Biochemist: The target is the copper resistance protein NlpE: MSGYRLATTLMMTLLISACATVEPEPAPKQYGTWSGTLPCADCAGIETRLTLFAQPRTYVLEEAYKGKPEPIEHSGTWSLLPPENAMDLGRIVLTNEKGTVDRQFRRLPEGGLKMLGKDGKDIRSELNYTLERKRISD

The starting antibody Fv is: VH: QVQLKESGPGILQPSQTLSLTCSFSGFSLSDKERRDSWIRQPSGKGLEWLAHIIGKDKKDYNPSLKSRLKISKDTSNNQVFLKITSVDTADTATYYCVQGVFEYWGQGTSVTVSS VL: DIVLTQSPGSLAVSLGQRATISCRASESVLGEFLDNLHWYQQKPGQPPKLLIYRAEYRESGIPDRFSGSGSRTDFTLTINPVEADDVATYYCQQFLAVPFTFGAGTKLEIK

Here is the predicted structure of the unmutated complex.
């Protein structure tokens, strides 16, 4: 238990006295969370969780390689590419802080995200590359 | 290239069961992602969506006809079926089988319910 | 059910001019990122043919004189310039919620 805080002051301003929208600070605006175990060439799988935020569009990608002690966290921005045909719901592109494409996903009708190659094409494999959407608890 | 062809009885009498078959060739998507739908159009009128089956067994029906509709498919023979029980003259229409999010349409089969 | 109201019910347009067809939905058809509103052309004796999907994207093989615009509840199909081959009935359709529904159609004629 530690409770020390340096107080530096500050100011304020004023909206408190207005009509009373006593608002708690809102939680960061989360667009959605997806998770699943993705294939791994040299391990039993990668436990993967992707969280997308809106306004601004940022992401957090957590990967835990089975057999390794610590998860790896990636972050950056995401964008949505337009559909290429009537069946396509668009692709989500993750771009890291260096401006490099990190991952791409195809949006699926049931709400899942299917991981693609970095070039945006299907990964040639019969293994499951789909992250399933997690229900957001309030 | 995806091709769809409907077949049906042509003429029925009221209270009978309408049975429609859609035969298709050329693959548009894997079985898990394929959406097969039935849509009808009375002569000179608009379009009415009836039902779809997605993948193996995910089905939805137009609520206004739900108790009378049954959609099914036979993947080994590339066929989709629709049954409409207890038909009446309001069921007179051209019936289309449709694939995708409605980019592939059959030529339609005419069904007349006459008293 | 989501009701789609098309206007006008019919219109006559001179060759080479612009035709504009409106579709208004009784509630928003915007999904997470895309409007679930499609446009079809139907000529007599033929099935409908998809022109525009997701409000604004042209189906493969459709000439670029067909374009779609709008969002949420208000949508427009524009044909510019109109050619003789465009004589047909045009339908909007929502793909957001079962039952999927169509507008009543707009008949385009050359005057």
């Amino acid at each position: 238990m530690s409770g020390y805080r340096l107080a530096t002051t500050l100011m304020m301003t004023l909206l408190i006295s207005a009509c009373a929208t006593v608002e708690p600070e809102p939680a960061p605006k989360q667009y959605g969370t997806w998770s699943g175990t993705l294939p791994c060439a040299d391990c039993a799988g990668i436990e993967t969780r992707l969280t997308l935020f809106a306004q601004p569009r940022t992401y957090v990608l957590e990967e835990a390689y089975k057999g390794k002690p610590e998860p790896i966290e990636h972050s950056g921005t995401w964008s949505l590419l337009p559909p290429e045909n009537a069946m396509d719901l668009g692709r989500i592109v993750l771009t890291n802080e260096k401006g490099t494409v990190d991952r791409q996903f195809r949006r699926l009708p049931e709400g899942g995200l299917k991981m693609l190659g970095k070039d945006g094409k299907d990964i040639r494999s019969e293994l499951n590359y789909t992250l399933e959407r997690k229900r957001i608890s309030d | 290239q995806v091709q769809l062809k409907e077949s049906g009885p042509g003429i029925l009498q009221p209270s009978q069961t309408l049975s429609l078959t859609c035969s298709f060739s050329g693959f548009s998507l894997s079985d898990k992602e394929r959406r097969d739908s039935w849509i009808r159009q009375p002569s000179g009128k608009g379009l009415e969506w009836l039902a779809h089956i997605i993948g193996k067994d995910k089905k939805d029906y137009n609520p206004s006809l739900k108790s009378r509709l049954k959609i099914s498919k036979d993947t080994s023979n590339n066929q989709v079926f629709l049954k409409i029980t207890s038909v009446d003259t309001a069921d007179t229409a051209t019936y289309y089988c449709v694939q995708g999010v409605f980019e592939y349409w059959g030529q339609g089969t005419s069904v007349t319910v006459s008293s | 059910d989501i009701v789609l109201t098309q206007s006008p019910g019919s219109l006559a347009v001179s060759l080479g001019q612009r035709a504009t067809i409106s579709c208004r939905a009784s509630e928003s058809v915007l999904g997470e990122f895309l409007d679930n509103l499609h446009w079809y052309q139907q000529k007599p004796g033929q099935p409908p043919k998809l022109l525009i999907y997701r409000a604004e994207y042209r189906e493969s093989g459709i000439p670029d004189r067909f374009s779609g615009s709008g969002s949420r509840t208000d949508f427009t199909l524009t044909i510019n310039p109109v050619e003789a081959d465009d004589v047909a009935t045009y339908y909007c359709q929502q793909f957001l919620a079962v039952p999927f529904t169509f507008g009543a159609g707009t008949k385009l004629e050359i005057k």

Structural biologist: Every structure and binding effect here is a computational prediction, not a laboratory measurement.

Biochemist: Numbering sequentially along each chain, is heavy Val101→Ala + light Phe33→Leu a predicted gain, loss or wash?

Structural biologist: A loss. In the parent, our best design so far, heavy Val101 rests against target Ala86 and Met87, and light Phe33 against target Tyr31, Trp78, Leu80 and Arg107. Both swaps remove nonpolar bulk, and the variant has no reliable placement.

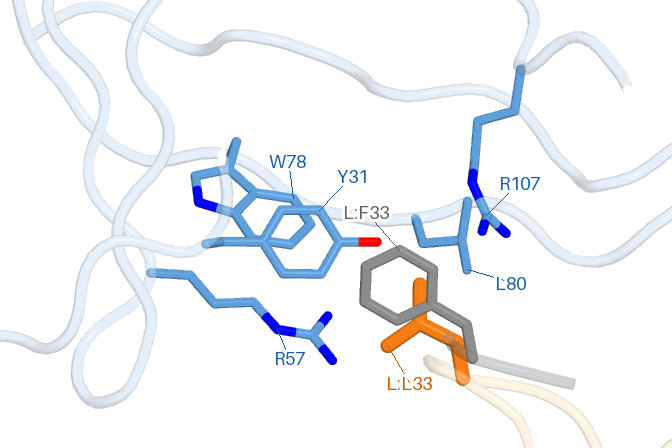
Light Phe33→Leu near target Tyr31, Trp78 and Leu80, with the old side chain gray, the new orange and target residues blue. In every panel, a dashed line is a polar contact in that particular model; the description keeps to bonds found in a majority of the models.

Biochemist: Could heavy Val101→Leu + light Tyr53→Arg boost binding?

Structural biologist: No, predicted binding falls sharply. Light Tyr53, a framework residue, lies along target Pro83, Asn85 and Ala86 and hydrogen-bonds to the Asn85 backbone. Flexible, charged arginine may replace that ring poorly, but the pose is uncertain and either swap could be responsible.

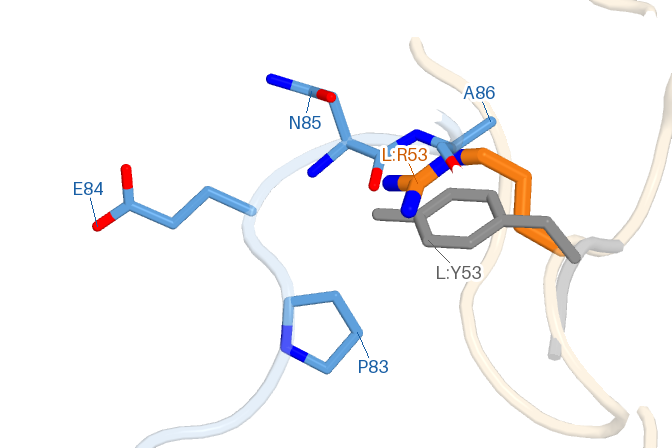
Light Tyr53→Arg laid onto the parent's pose, near target Pro83 to Ala86.

Biochemist: Does heavy Val101→Phe + light Phe33→Gln help, hurt or do neither?

Structural biologist: It hurts badly in the prediction, leaving no dependable pose. Phenylalanine might crowd target Ala86 and Met87, while polar glutamine seems ill suited to the patch around target Trp78.

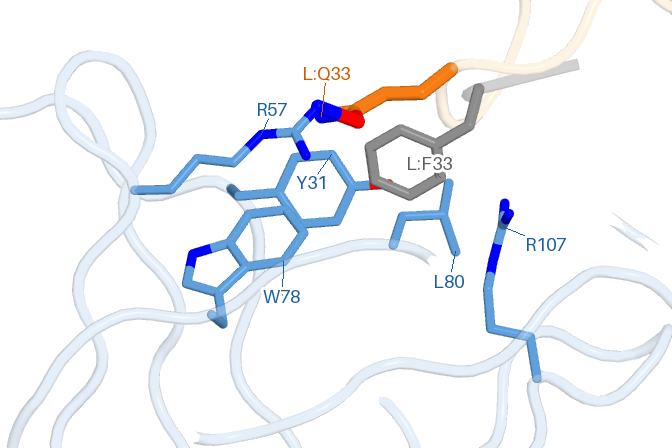
Light Phe33→Gln near target Tyr31, Trp78 and Leu80.

Biochemist: Is light Phe33→Leu alone an upgrade?

Structural biologist: No, a predicted downgrade. This CDR-L1 swap suffices to unsettle the pose. Leucine is still hydrophobic, so I infer that target Tyr31 and Trp78 prefer a broad aromatic face.

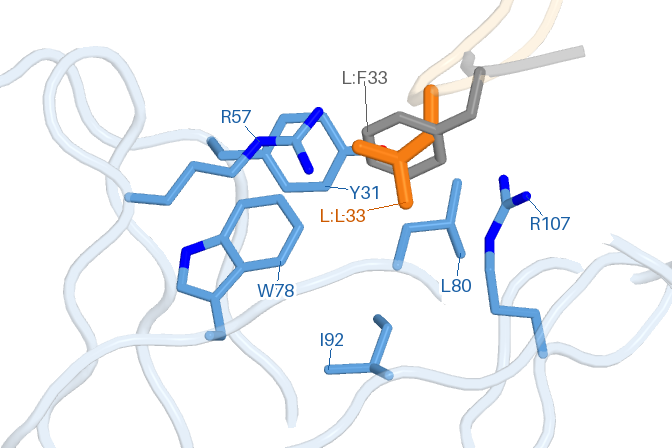
Light Phe33→Leu beside target Tyr31, Trp78, Leu80 and Ile92.

Biochemist: Would heavy Glu33→Asp + light Tyr53→Val outcompete the parent?

Structural biologist: No, it is expected to lose by a wide margin. Heavy Glu33 has no consistent target contact, so I suspect the valine, which lacks tyrosine's reach and hydroxyl. Without a trustworthy pose, that remains a guess.

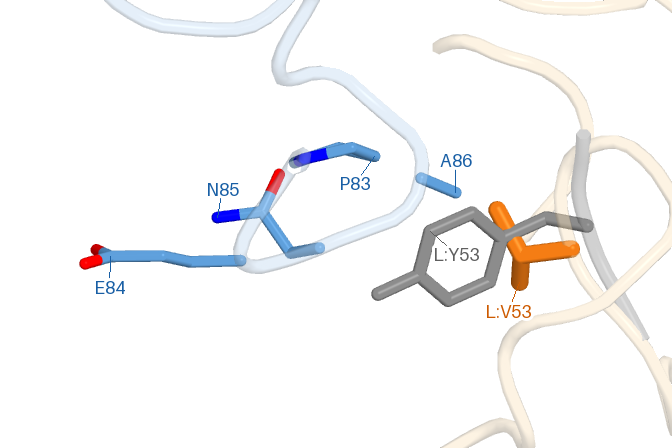
Light Tyr53→Val laid onto the parent's pose, near target Pro83 to Ala86.

Biochemist: With heavy Glu103→Arg + light Glu32→Lys, is predicted binding increased, decreased or unchanged?

Structural biologist: Greatly decreased. Light Glu32 forms salt bridges with target Arg107 and Arg133 and both touches and hydrogen-bonds to target Tyr31. Lysine would probably repel those arginines. Heavy Glu103, against target Met87, also reverses charge, and no clear pose emerges to apportion blame.

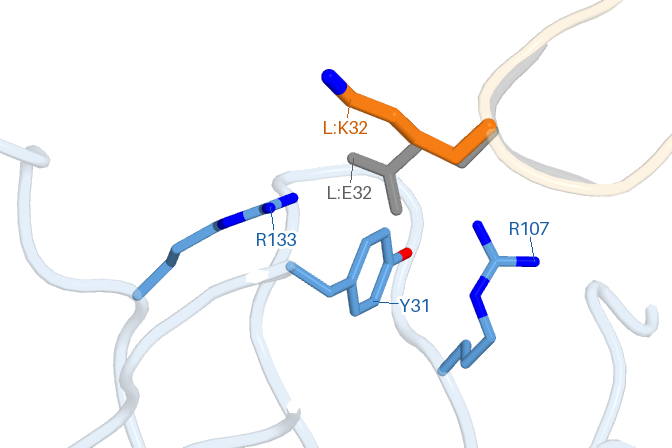
Light Glu32→Lys laid onto the parent's pose, near target Tyr31, Arg107 and Arg133.

Biochemist: Quick check on light Glu32→Trp: gain, loss or wash?

Structural biologist: A large predicted loss, with the placement left uncertain. Tryptophan is bulky and cannot form salt bridges, which suggests the target arginines want a compact, negative partner.

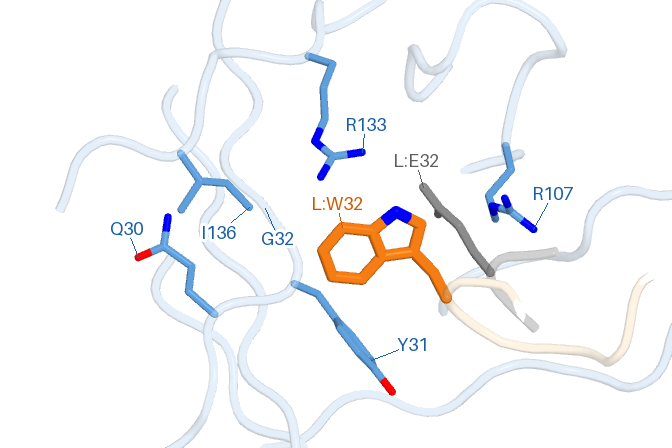
Light Glu32→Trp near target Tyr31, Arg107 and Arg133.

Biochemist: Could heavy Leu29→Gln + light Tyr53→Leu strengthen binding?

Structural biologist: No, modelled binding drops steeply and no pose is convincing. Heavy Leu29, which contacts target Met87, turns polar, while light position 53 loses its ring and hydroxyl. Both could matter.

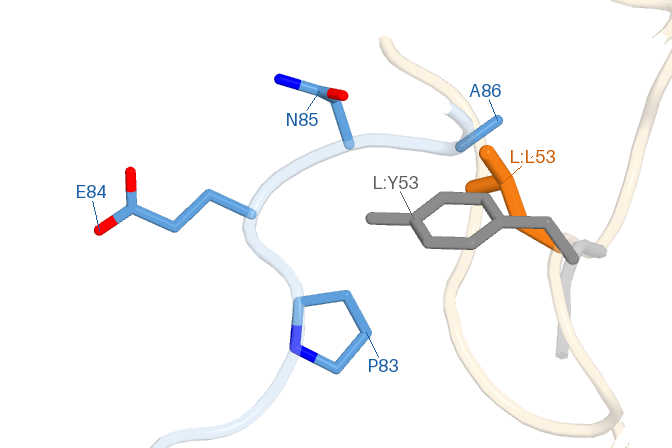
Light Tyr53→Leu laid onto the parent's pose, near target Pro83 to Ala86.

Biochemist: Rate light Phe33→Gly: helpful, harmful or neutral?

Structural biologist: Very harmful in the model, which finds no settled pose. Glycine leaves no side chain to cover target Tyr31, Trp78 and Leu80, and may loosen the binder's loop too.

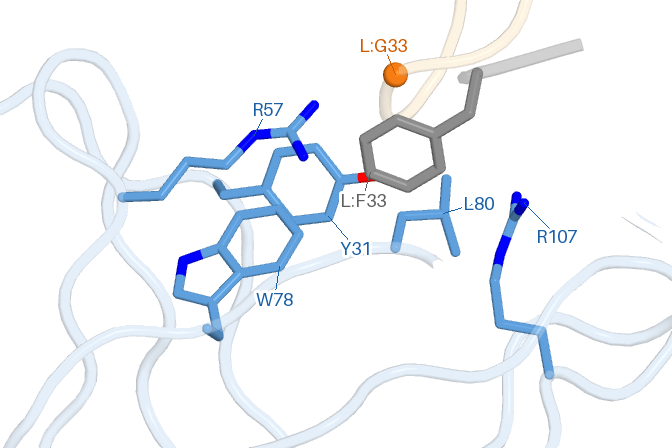
Light Phe33→Gly near target Tyr31, Trp78 and Leu80.

Biochemist: Is heavy Glu103→Gln + light Phe33→Leu an upgrade?

Structural biologist: No, a severe predicted downgrade. The drop exceeds that of the leucine alone, hinting that neutralizing heavy Glu103 adds a cost. The pose is unreliable, and its old contact with target Met87 doesn't explain why.

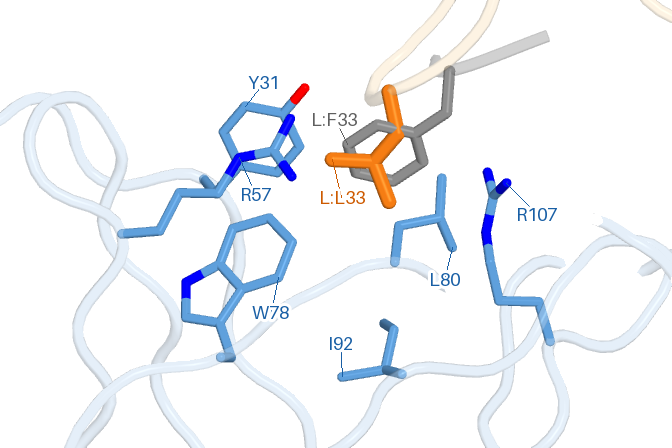
Light Phe33→Leu near target Tyr31, Trp78, Leu80 and Arg107.

Biochemist: Would heavy Glu33→Tyr + heavy Ile54→Phe outcompete the parent?

Structural biologist: Yes, it is predicted to, and becomes the parent. Neither old residue held a lasting target contact. Now heavy Tyr33, in CDR-H1, lies against target Leu108, Pro109 and Glu110 and hydrogen-bonds to Glu110, while heavy Phe54 only grazes Pro109. Heavy Glu103 loses touch with target Met87. Replacing an acid near Glu110 with a hydrogen-bonding ring looks useful, though neither swap is isolated.

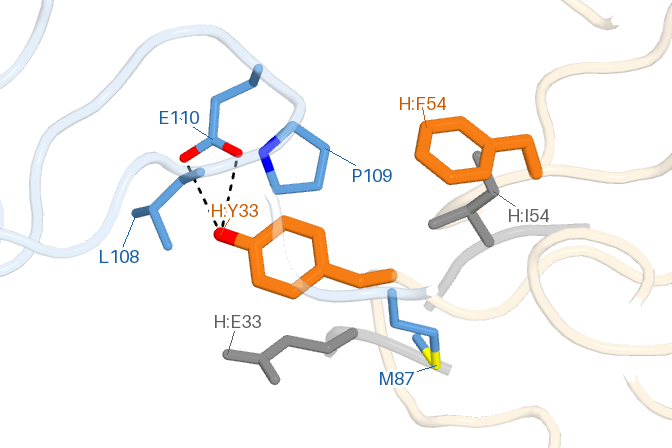
Heavy Glu33→Tyr + heavy Ile54→Phe near target Met87, Leu108, Pro109 and Glu110.

Biochemist: How would you classify the effect of heavy Phe54→Leu + light Tyr53→Asp on binding?

Structural biologist: A large predicted decrease. In this parent, light Tyr53 hydrogen-bonds to the backbone of both target Glu84 and Asn85. The variant docks differently: light Asp53 leaves that loop for a salt bridge with target Arg124, and heavy Leu54 moves from target Pro109 to Met87. These contacts apparently cannot replace the old arrangement.

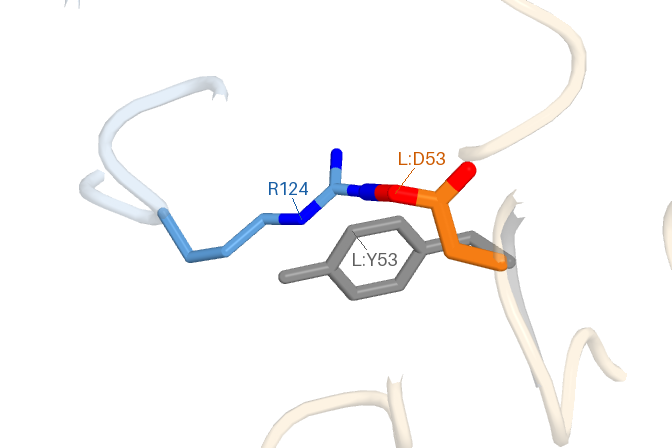
Light Tyr53→Asp near target Arg124, with the old binder laid onto the new pose.

Biochemist: Is heavy Gly100→Asn a gain, a loss or a wash?

Structural biologist: A predicted gain, so we carry it forward. Glycine made no stable target contact, whereas asparagine reaches target Met87 from CDR-H3. It probably fills space beside the methionine, and may steady the binder's loop.

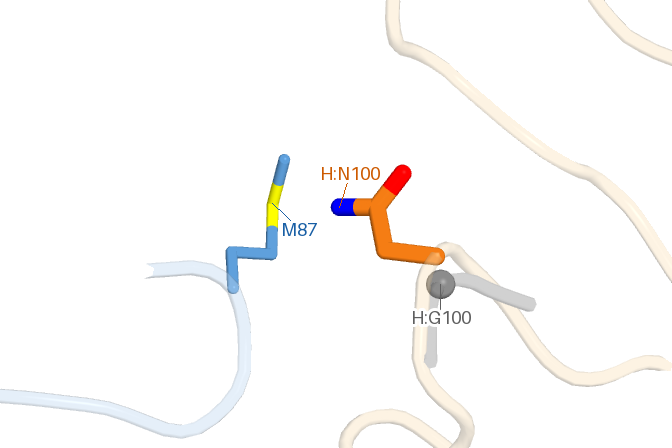
Heavy Gly100→Asn beside target Met87.

Biochemist: Could light Tyr53→Leu boost binding on this parent?

Structural biologist: No, it is expected to weaken it. Leucine still touches target Pro83, Asn85 and Ala86, but the hydrogen bonds to the Glu84 and Asn85 backbone vanish. Heavy Glu103 gains one to the target Ala86 backbone, apparently too little to compensate. Nonpolar contact alone seems insufficient here.

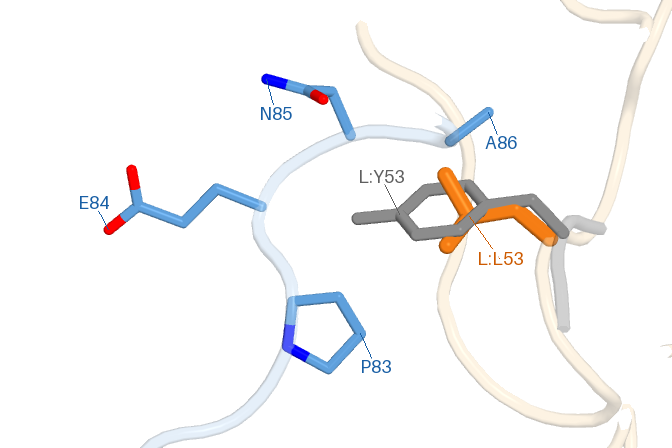
Light Tyr53→Leu near target Pro83, Glu84, Asn85 and Ala86.

Biochemist: Rate heavy Gly55→Asn: does it help, hurt or do neither?

Structural biologist: It is about neutral in the prediction, so the parent stays. Neither residue at this CDR-H2 position engages the target consistently, which probably explains the indifference.

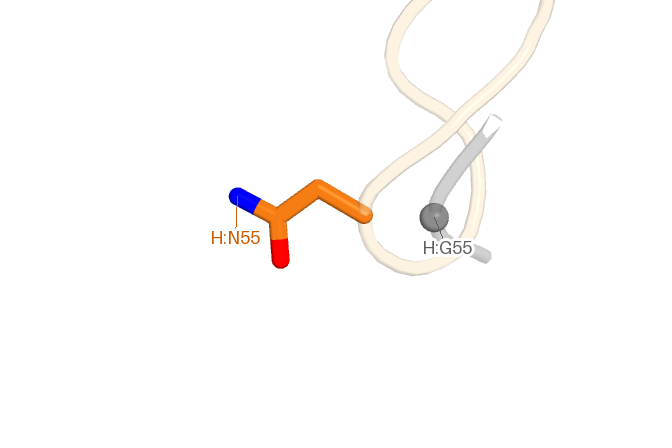
Heavy Gly55→Asn, with no target residue close enough to draw.

Biochemist: Is light Glu32→Asp + light Phe33→Tyr an upgrade?

Structural biologist: Yes, a predicted upgrade, and the new parent. Light Asp32 keeps the contacts with target Tyr31 and the Arg107 salt bridge, loses the bridge to Arg133, and adds a hydrogen bond from its own backbone to Arg107. Light Tyr33 still covers target Tyr31, Trp78 and Leu80 but trades Arg107 for Arg57. Light Arg54 also loses its hydrogen bond to the target Ala86 backbone. Keeping charge and ring while adjusting their reach may improve the fit, but I can't credit either swap alone.

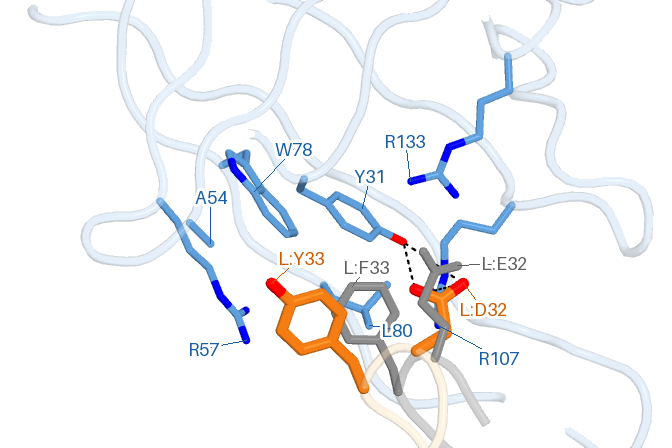
Light Glu32→Asp + light Phe33→Tyr near target Tyr31, Arg57, Trp78, Leu80, Arg107 and Arg133.

Biochemist: Which design is best overall?

Structural biologist: That one, combining heavy Glu33→Tyr + Ile54→Phe + Gly100→Asn with light Glu32→Asp + Phe33→Tyr. It is predicted to bind far better than the start, with a confidently modelled interface: VH: QVQLKESGPGILQPSQTLSLTCSFSGFSLSDKYRRDSWIRQPSGKGLEWLAHIFGKDKKDYNPSLKSRLKISKDTSNNQVFLKITSVDTADTATYYCVQNVFEYWGQGTSVTVSS VL: DIVLTQSPGSLAVSLGQRATISCRASESVLGDYLDNLHWYQQKPGQPPKLLIYRAEYRESGIPDRFSGSGSRTDFTLTINPVEADDVATYYCQQFLAVPFTFGAGTKLEIK

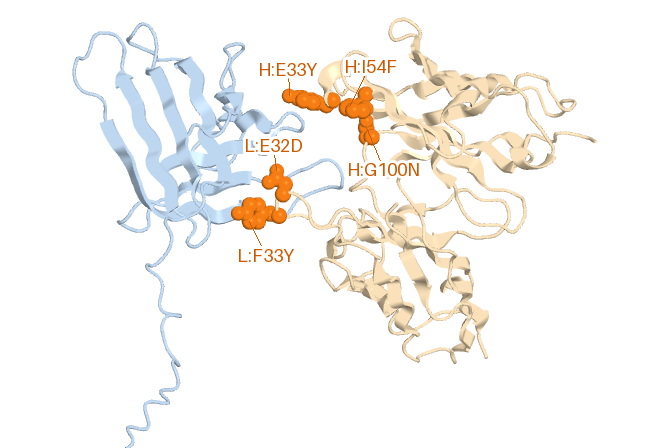
The final complex, with the target pale blue, the binder pale orange and side chains that differ from the start as orange spheres.

Biochemist: So what does this target want from a binder?

Structural biologist: On the light chain, the predictions favor an acid at 32 facing target Arg107 and an aromatic ring at 33 over target Tyr31, Trp78 and Leu80. They favor tyrosine at light 53, hydrogen-bonding to the target backbone from Pro83 to Asn85. Light Leu34 and Tyr57 add contacts around target Pro83, though neither is varied.

On the heavy chain, they favor asparagine over glycine at 100, joining nonpolar Leu29 and Val101 around target Met87, with Glu103 against target Ala86. They also favor Tyr33, introduced together with Phe54, against target Pro109 and Glu110, where heavy Lys32 supplies a salt bridge.

They argue against losing the ring at light 33, replacing light Tyr53, or putting a positive or bulky residue at light 32. Swaps at heavy 29, 101 and 103 appear only in losing pairs, so the case for preserving those residues is less certain.